Designing a nanobody against fructose-bisphosphatase

The target is a fructose-bisphosphatase from Opisthokonta, possibly a single domain of it. The site is a largely hydrophobic stretch of beta strands, bordered by a leucine-bearing helix and by loops that carry several acidic residues and an arginine.

Target sequence: MPETKFDEIAVGRGTDLVTLTRWVLAQQQYVPEATGDLTLLLTSIQFGCKFVASKVKQAGLVNLLGLTGTANVQGEDVKKLDLLANDIFRNALISSGKACVLVSEEDENAMVIQDHNQRGKYIVTFDPLDGSSNIDCGVSIGTIFGIFKVADHENPTEKDLLRNGRELIAAGYCMYGSYCEMILSVGNGVNGFTLDPAIGEFIMTHPDTTLL

Starting nanobody: QVQLVESGGGLVQAGDSLRLSCAASGRNFFLMAYGWFRQALGKEREFVAVISLINGYIYYTDSVKGRFTISRDNAKNTVYLQMNSLKPEDTAVYYCARGVVFFRKFFAEEGWYEYWGQGTQVTVSS

A model of the two together, with the target as the first chain:
């Protein structure tokens, strides 16, 4: 991890670590109509990322990417992992109760959540295993997601993403390399978090970063 | 706030090369993408190429694939479009655009780009 001059990397000390969830909660304190729904949605996304990270590691893709040019990954195995990652994220997002429309890079059509008991106010877009088709080019592999709010979440459609009136609330990218790292923005700057596998939490390691 | 300034256009002959530059001011947000679009006289503006800042994904429209190369220089906050083997049908005003475009199925959609340059003319004579 590069040390930069952006405030000497203000990470929590000792037993007072800044987790992604704690940081999001702190940001929500300044939103007058915050209900905790974004925090709960991002908790489900963190679970999806941890689950996919474990499957990418079990498949040996982390090690293969680190040994560029020495691996021979079967195309069928990569496709199965794509489908598994897609299922992981759809299930996590549906069960969150915080989304109304899911848009996956792996699905032809958007999923409009019909059950009012499971339907929330956010549109979530995601590419559950981005970069898997370019593994032989040394491109990193990860999950990309976006969280949007629309004016009329009672009758949502996929077209709401292509119209004025959508509002980007948060977006992130979780990279599955030697470390599992997430970059997140909730609209004011970009922050980096590293998964500590021993405690199962994303810990802030790069506050207010502009680029990786 | 965000300003995009294209440069490098001009008049060239078929088979020549040009490099367009897009100098960006303002803060980069890692989920941003820079796109090149072009508009020939009397035609609709069309997608040419895009580079995503998050992971460096690059996409080209079919008619320029293999001839054009998009790249960026983070230190200069500049995006480039290297155009080789130019053809008369490449004649157009070229626009640099920036937006929150990380989803491959939408990167050719103008509605995902919030900021646009004023354009630079490229004319390729036969």
């Amino acid at each position: 991890m590069p040390e930069t001059k952006f405030d000497e990397i203000a990470v929590g000390r000792g037993t007072d670590l800044v987790t992604l969830t704690r940081w999001v909660l702190a940001q929500q304190q300044y939103v007058p109509e915050a209900t905790g729904d974004l925090t709960l949605l991002l908790t489900s996304i963190q679970f999806g990322c941890k689950f996919v990270a474990s499957k990418v590691k079990q498949a040996g893709l982390v090690n293969l990417l680190g040994l560029t040019g020495t691996a021979n990954v079967q195309g069928e195995d990569v496709k199965k992992l794509d489908l598994l990652a897609n299922d992981i994220f759809r299930n996590a997002l549906i069960s969150s109760g915080k989304a109304c429309v899911l848009v996956s890079e792996e699905d032809e059509n958007a999923m409009v959540i019909q059950d009012h008991n499971q339907r929330g106010k956010y549109i979530v877009t995601f590419d559950p295993l981005d970069g898997s088709s370019n593994i032989d080019c040394g491109v990193s592999i990860g999950t990309i997601f976006g969280i949007f709010k629309v004016a009329d979440h009672e009758n949502p459609t996929e077209k709401d993403l292509l119209r004025n009136g959508r509002e980007l609330i948060a977006a992130g990218y979780c990279m599955y390399g030697s470390y599992c790292e997430m970059i997140l923005s909730v609209g004011n700057g970009v922050n980096g978090f590293t998964l500590d596998p021993a405690i199962g939490e994303f810990i802030m390691t790069h506050p207010d970063t502009t680029l990786l | 706030q965000v300003q995009l300034v294209e440069s490098g256009g001009g008049l060239v002959q078929a088979g020549d090369s040009l490099r367009l530059s897009c100098a960006a001011s303002g803060r980069n947000f890692f989920l941003m993408a820079y796109g090149w679009f072009r508009q020939a006289l009397g035609k609709e503006r069309e997608f040419v190429a895009v580079i995503s800042l998050i992971n460096g994904y690059i996409y080209y429209t079919d008619s320029v694939k293999g001839r054009f190369t998009i790249s960026r220089d983070n230190a200069k906050n500049t995006v480039y479009l290297q155009m080789n083997s130019l053809k008369p049908e490449d004649t157009a005003v070229y626009y640099c655009a920036r937006g929150v475009v990380f989803f491959r199925k939408f990167f050719a959609e103008e509605g995902w780009y919030e900021y646009w340059g004023q354009g630079t003319q490229v004319t390729v004579s036969s």

All structures and binding outcomes here are computational predictions, not measurements. Residues are numbered sequentially along each chain, not by an antibody scheme.

In the starting model, the binder's CDR1 lays F29, F30 and L31 across target A171, G172, I183, V190 and L211, while CDR2 meets target Y173 and D130. In CDR3, binder V100, F103, F106 and W112 cover strand and helix surface, and R104 and K105 engage the target's acidic loop around E105. Each mutant is built on, and compared with, the best design so far, called the reference.

1. F30S is predicted to leave binding about the same, so the starting design remains the reference. The phenylalanine rests against target I183, V190 and L211, whereas serine only grazes target T210, L211 and L212. Binder F29 also loses target V190, while binder V101 finds target I144. A large hydrophobic contact can look essential, but this ring appears dispensable, perhaps because the rest of the interface adjusts.

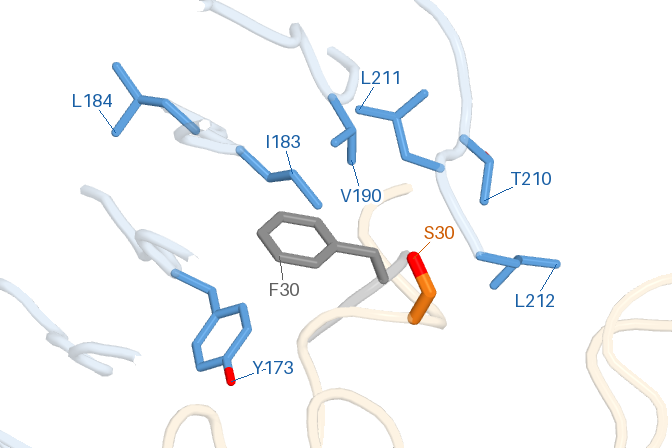
Binder F30S near target I183, V190 and L211, with the old side chain gray, the new one orange and target residues blue. Each close-up shows one of several predicted models, with close polar atoms joined by dashes; some don't hold up in repeat predictions, and the text doesn't count them.

2. I54W with F106H is predicted to impair binding, and neither edit is kept. In the reference, binder I54 lies against target Y173 and binder F106 against target L162. The mutant cannot be placed reliably on the target, so its contacts are unknown. Tryptophan may be too bulky, or histidine too polar for a leucine surface, but the two effects cannot be separated.

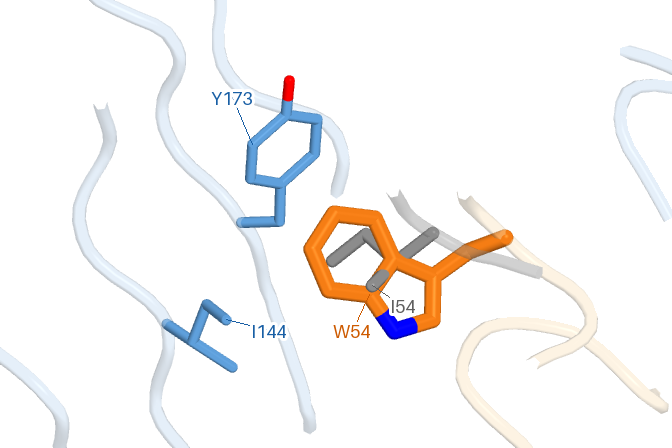
Binder I54W with target I144 and Y173.

3. Y57I, V100L and G111T together are expected to leave affinity essentially unchanged, and the reference stands. Isoleucine gives up the tyrosine's contact with target D130 and its hydrogen bond to the backbone of target G131, and binder R104 loses its salt bridge to target E105. In return, the longer L100 reaches target G146 and A171 as well as L168, and the backbone of T111 hydrogen-bonds to target R166. The gains and losses may simply cancel.

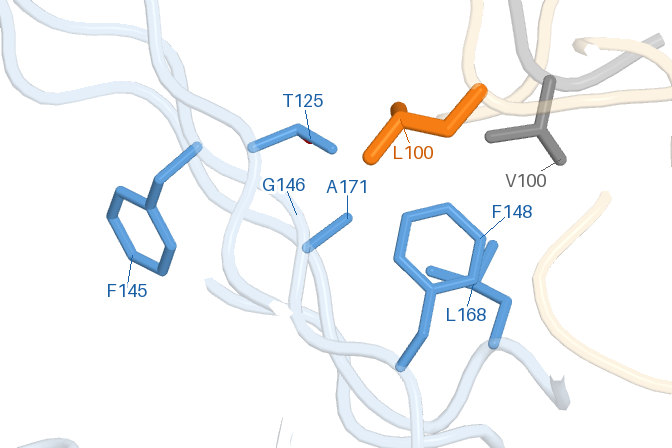
Binder V100L among target G146, F148, L168 and A171.

4. Y57R with V101I is predicted to stabilize the complex, and this mutant becomes the reference. Arginine trades the tyrosine's packing and hydrogen bond for a salt bridge with target D130. Binder V101 has no consistent partner, but isoleucine, one carbon larger, settles onto the target strand at I144, F145 and G146. Pairing a charge and burying more nonpolar surface are both plausible benefits, and this mutant alone cannot say which matters.

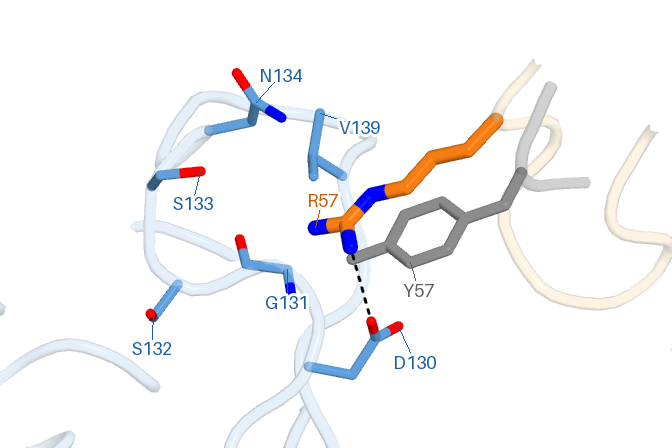
Binder Y57R beside target D130, G131 and N134.

5. The combination of R57E, F103I and K105P is expected to reduce affinity and is dropped. Glutamate puts a negative charge beside target D130, where arginine makes a salt bridge. Binder F103 spans target V103, T125 and F126, of which isoleucine retains only T125. Proline, which has no hydrogen-bond donor, loses the lysine's bonds to the backbone of target S104 and D107. Any of these changes could contribute.

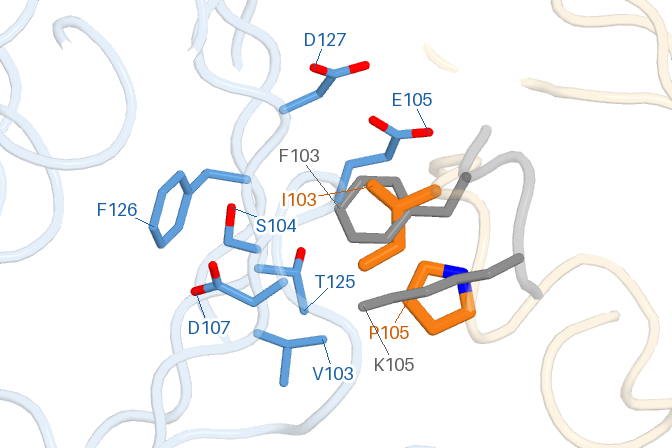
Binder F103I and K105P with target V103, S104, D107, T125 and F126.

6. F30M, G111D and W112E are together predicted to destabilize the complex, so the reference is unchanged. The nanobody moves on the target, and methionine holds none of the hydrophobic patch that F30 covers. D111 loses the glycine's backbone hydrogen bond to target R166. E112 gives up the tryptophan's packing against target T125, F148 and L161 for a salt bridge with target R166, while binder E114 loses its own bridge to that arginine. The new ion pair therefore seems only to replace an existing one, at the cost of nonpolar contact.

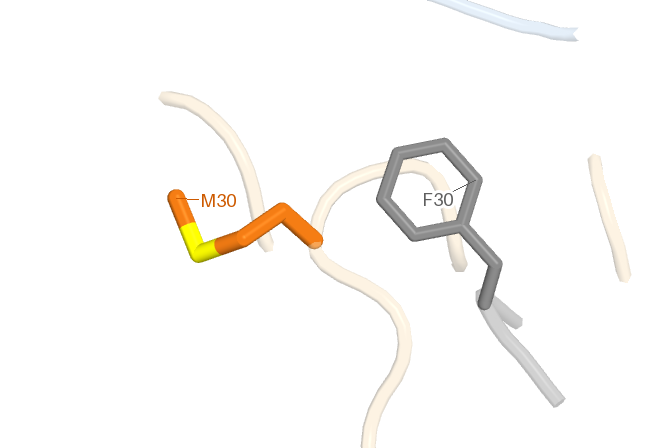
Binder F30M, with the old binder laid onto the new pose and no target residue near enough to draw.

7. E109R is predicted to improve binding and is carried into the new reference. The glutamate has no lasting contact, whereas arginine lies against target L162, presumably using the aliphatic part of its side chain. Nearby, binder F106 gains target L161, binder F103 gains target E105, and binder K105 hydrogen-bonds to the backbone of target E108. This single edit earns the credit, though it forms no salt bridge itself. It may seat CDR3 better, and a positive charge may suit the acidic surroundings.

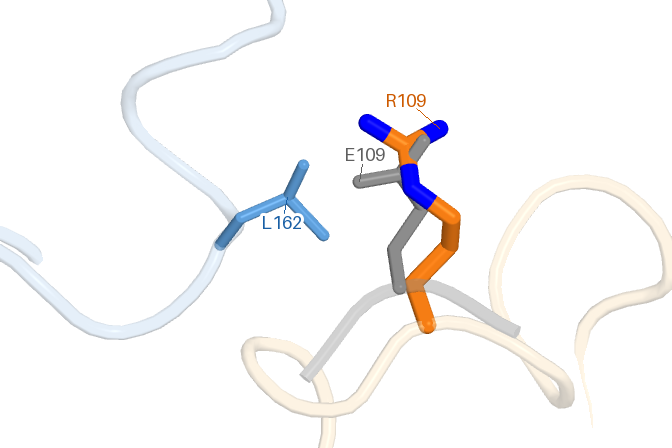
Binder E109R next to target L162.

8. F30H with F102Y is predicted to impair binding severely, and both edits are discarded. In this reference F30 only brushes target A171 and S185, and histidine instead rests on target L211. Binder position 102 skims target I144 with either ring. The nanobody changes position, and binder K105 loses its hydrogen bond to the backbone of target E108. These modest contact changes do not explain so large a loss, nor show which edit causes it.

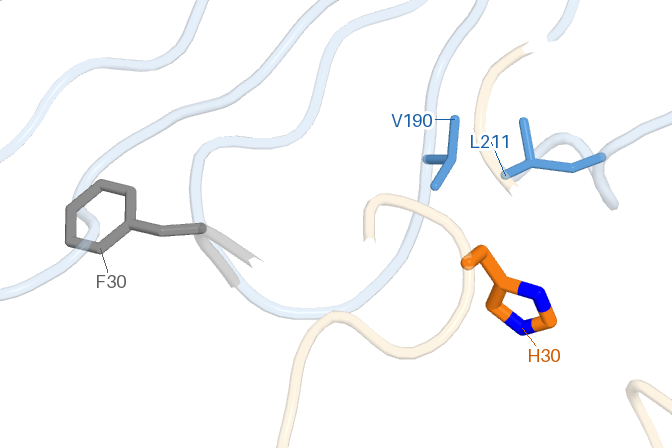
Binder F30H near target V190 and L211, with the old binder laid onto the new pose.

9. R57S is expected to have little effect on affinity, so the reference keeps its arginine. Serine loses the salt bridge to target D130 and finds no other regular partner, while binder R104 gains a bridge to target D127 and binder N77 meets target L212. The bridge from position 57 thus looks optional, or at least replaceable. That hints that V101I matters more than Y57R in mutant 4, although V101I is not tested alone.

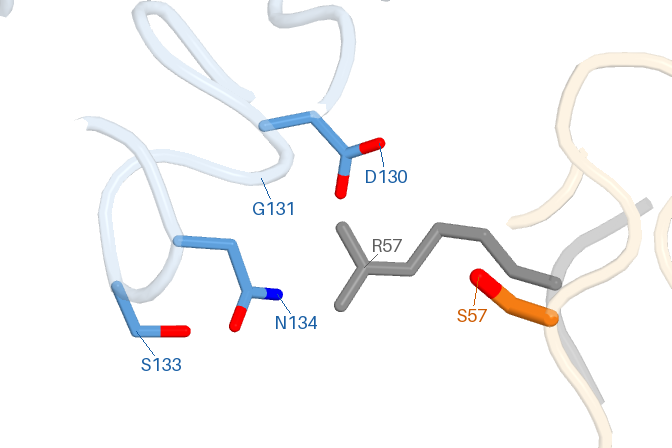
Binder R57S beside target D130, G131, S133 and N134.

10. W112F is predicted to destabilize the complex, and the tryptophan stays. Phenylalanine preserves the backbone hydrogen bond to target R166 and the contact with target L162, but touches target L161 in place of F148. Its neighbours are affected too: binder F106 loses target L161 and L162, and binder R109 loses target L162. Being aromatic is apparently not enough here. The larger indole probably both reaches target F148 and holds this part of CDR3 against the helix.

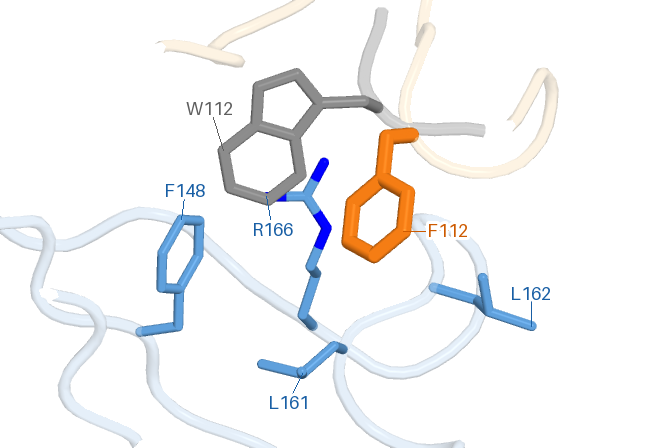
Binder W112F among target F148, L161, L162 and R166.

11. R27L with Y113M is expected to reduce affinity sharply and is not kept. Binder R27 makes only glancing contact with target T209, which leucine loses, and position 113 swaps a faint touch on target R166 for one on target R163. These direct contacts hardly account for the result. However, the nanobody shifts, binder F106 comes off target L161 and L162, and binder K105 loses its bond to target E108. One or both original residues may help maintain loop shape or orientation.

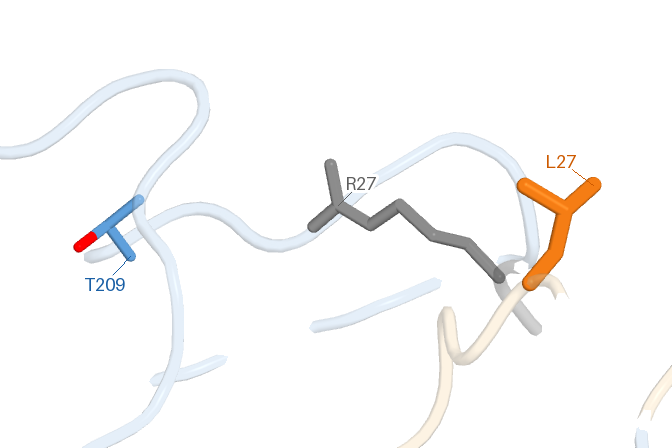
Binder R27L with target T209.

12. V100W is predicted to neither stabilize nor destabilize the complex appreciably, so valine remains in the reference. Valine contacts target F148 and L168, while the much larger tryptophan keeps only L168. Elsewhere, binder R27 gains a hydrogen bond to target N188 and binder F30 regains target L211. As with leucine in mutant 3, the position seems to accept extra hydrophobic bulk without rewarding it.

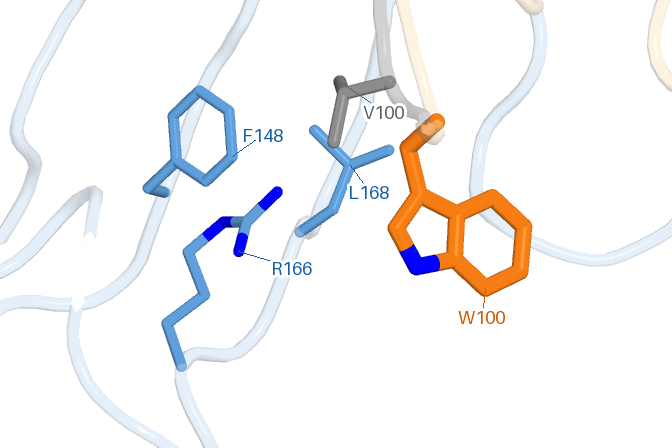
Binder V100W near target F148, R166 and L168.

13. F30I, I58T and E114D together are expected to enhance affinity, and all three enter the reference. Isoleucine sits against target I183, replacing the phenylalanine's marginal contacts. Position 58 has no persistent partner before or after, and the shorter D114 preserves the salt bridge with target R166. Binder L31 gains target Y173, binder R104 exchanges a bridge to target E105 for one to D127, and the backbone of binder K105 hydrogen-bonds to target E105. The benefit may come from small adjustments across the interface, and no single edit can claim it.

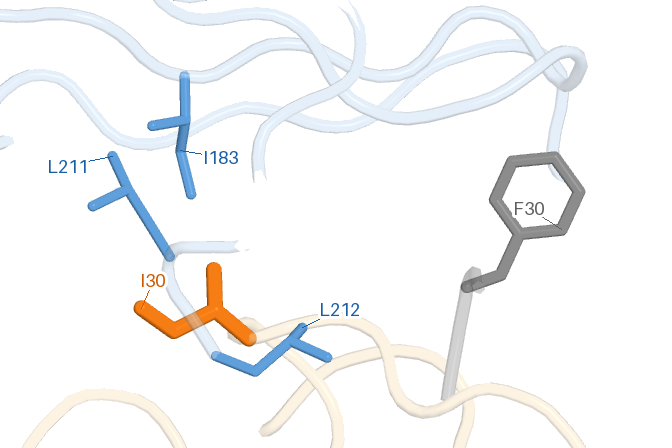
Binder F30I near target I183, L211 and L212, with the old binder laid onto the new pose.

14. The mutant carrying F29S, V100G and A108T is predicted to impair binding and is set aside. Binder F29 covers target A171, S185 and V190, while serine just reaches V190. Glycine loses the valine's contacts with target F148 and L168 and may loosen the loop, and position 108 has no stable partner either way. Binder K105 also loses hydrogen bonds to target S104 and E108, and binder D114 its bridge to target R166. Removing hydrophobic side chains is a likely cause, though the edits are not separated.

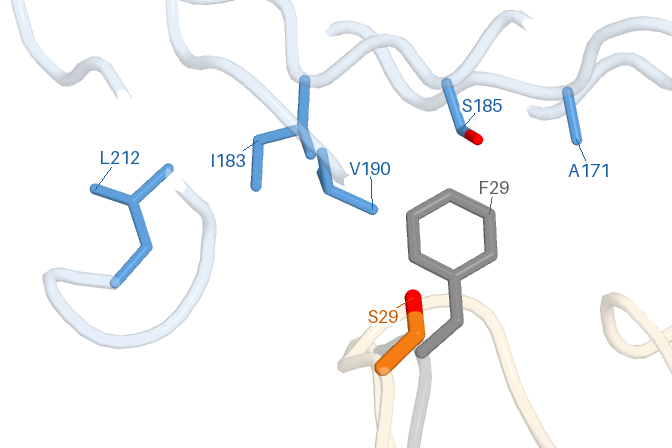
Binder F29S among target A171, I183, S185 and V190.

15. F29S with I54V is predicted to destabilize the complex, leaving the reference as it is. Serine keeps target V190 but loses A171 and S185, while valine still meets target Y173 as isoleucine does. Binder L31 loses target Y173, binder V100 loses target F148, and binder F103 trades target V103 for I144 and F145. Since F29S also appears in mutant 14, the ring at 29 probably matters, although the accompanying edits could contribute each time.

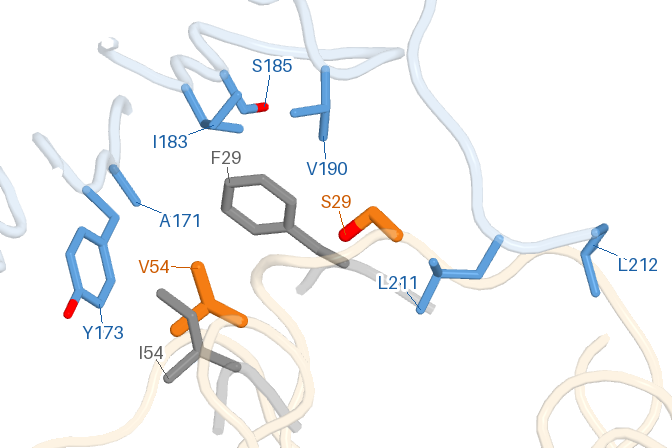
Binder F29S and I54V with target A171, Y173, S185 and V190.

The best design overall is mutant 13, which carries F30I, Y57R, I58T, V101I, E109R and E114D. It is predicted to improve binding greatly over the starting nanobody, and its interface is modelled with confidence.

Final nanobody: QVQLVESGGGLVQAGDSLRLSCAASGRNFILMAYGWFRQALGKEREFVAVISLINGRTYYTDSVKGRFTISRDNAKNTVYLQMNSLKPEDTAVYYCARGVIFFRKFFAREGWYDYWGQGTQVTVSS

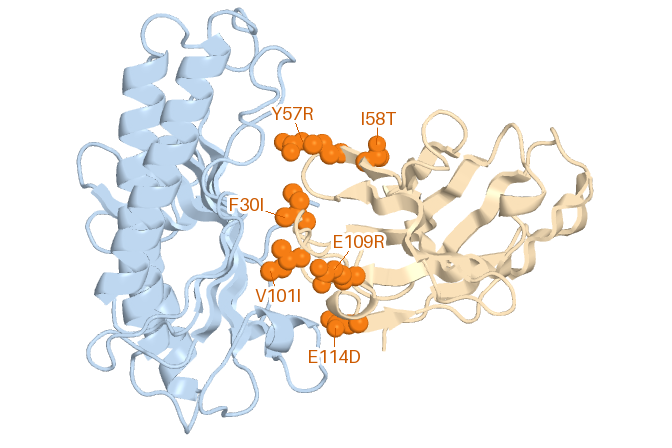
The whole final complex, with the target pale blue, the binder pale orange and side chains that differ from the start as orange spheres.

For this target, the predictions favor a binder that covers the strands and helix with hydrophobic side chains and meets the surrounding loops with complementary charges. The clearest evidence, from single edits, supports tryptophan over phenylalanine at binder 112, against target F148, L161 and L162, and arginine over glutamate at binder 109, against target L162. Combined edits suggest keeping phenylalanine at binder 29, 103 and 106, isoleucine at 101, an aliphatic residue at 54 and a hydrophobic one at 100, where size is flexible. On the polar side, the favored model has binder R104 bridging to target E106, D127 and D130, binder K105 bonding to the backbone of the target's acidic loop, and an acid at binder 114 facing target R166.

Binder positions 30 and 57 each tolerate serine, although the best design has isoleucine and arginine there. The predictions disfavor shrinking binder W112 and, less directly, stripping the side chains at 29 or 100, placing proline at 105, or setting an acid beside target D130. They also argue for caution with lightly contacting residues, since the largest predicted losses come from F30H with F102Y and from R27L with Y113M, both of which shift the nanobody on its target.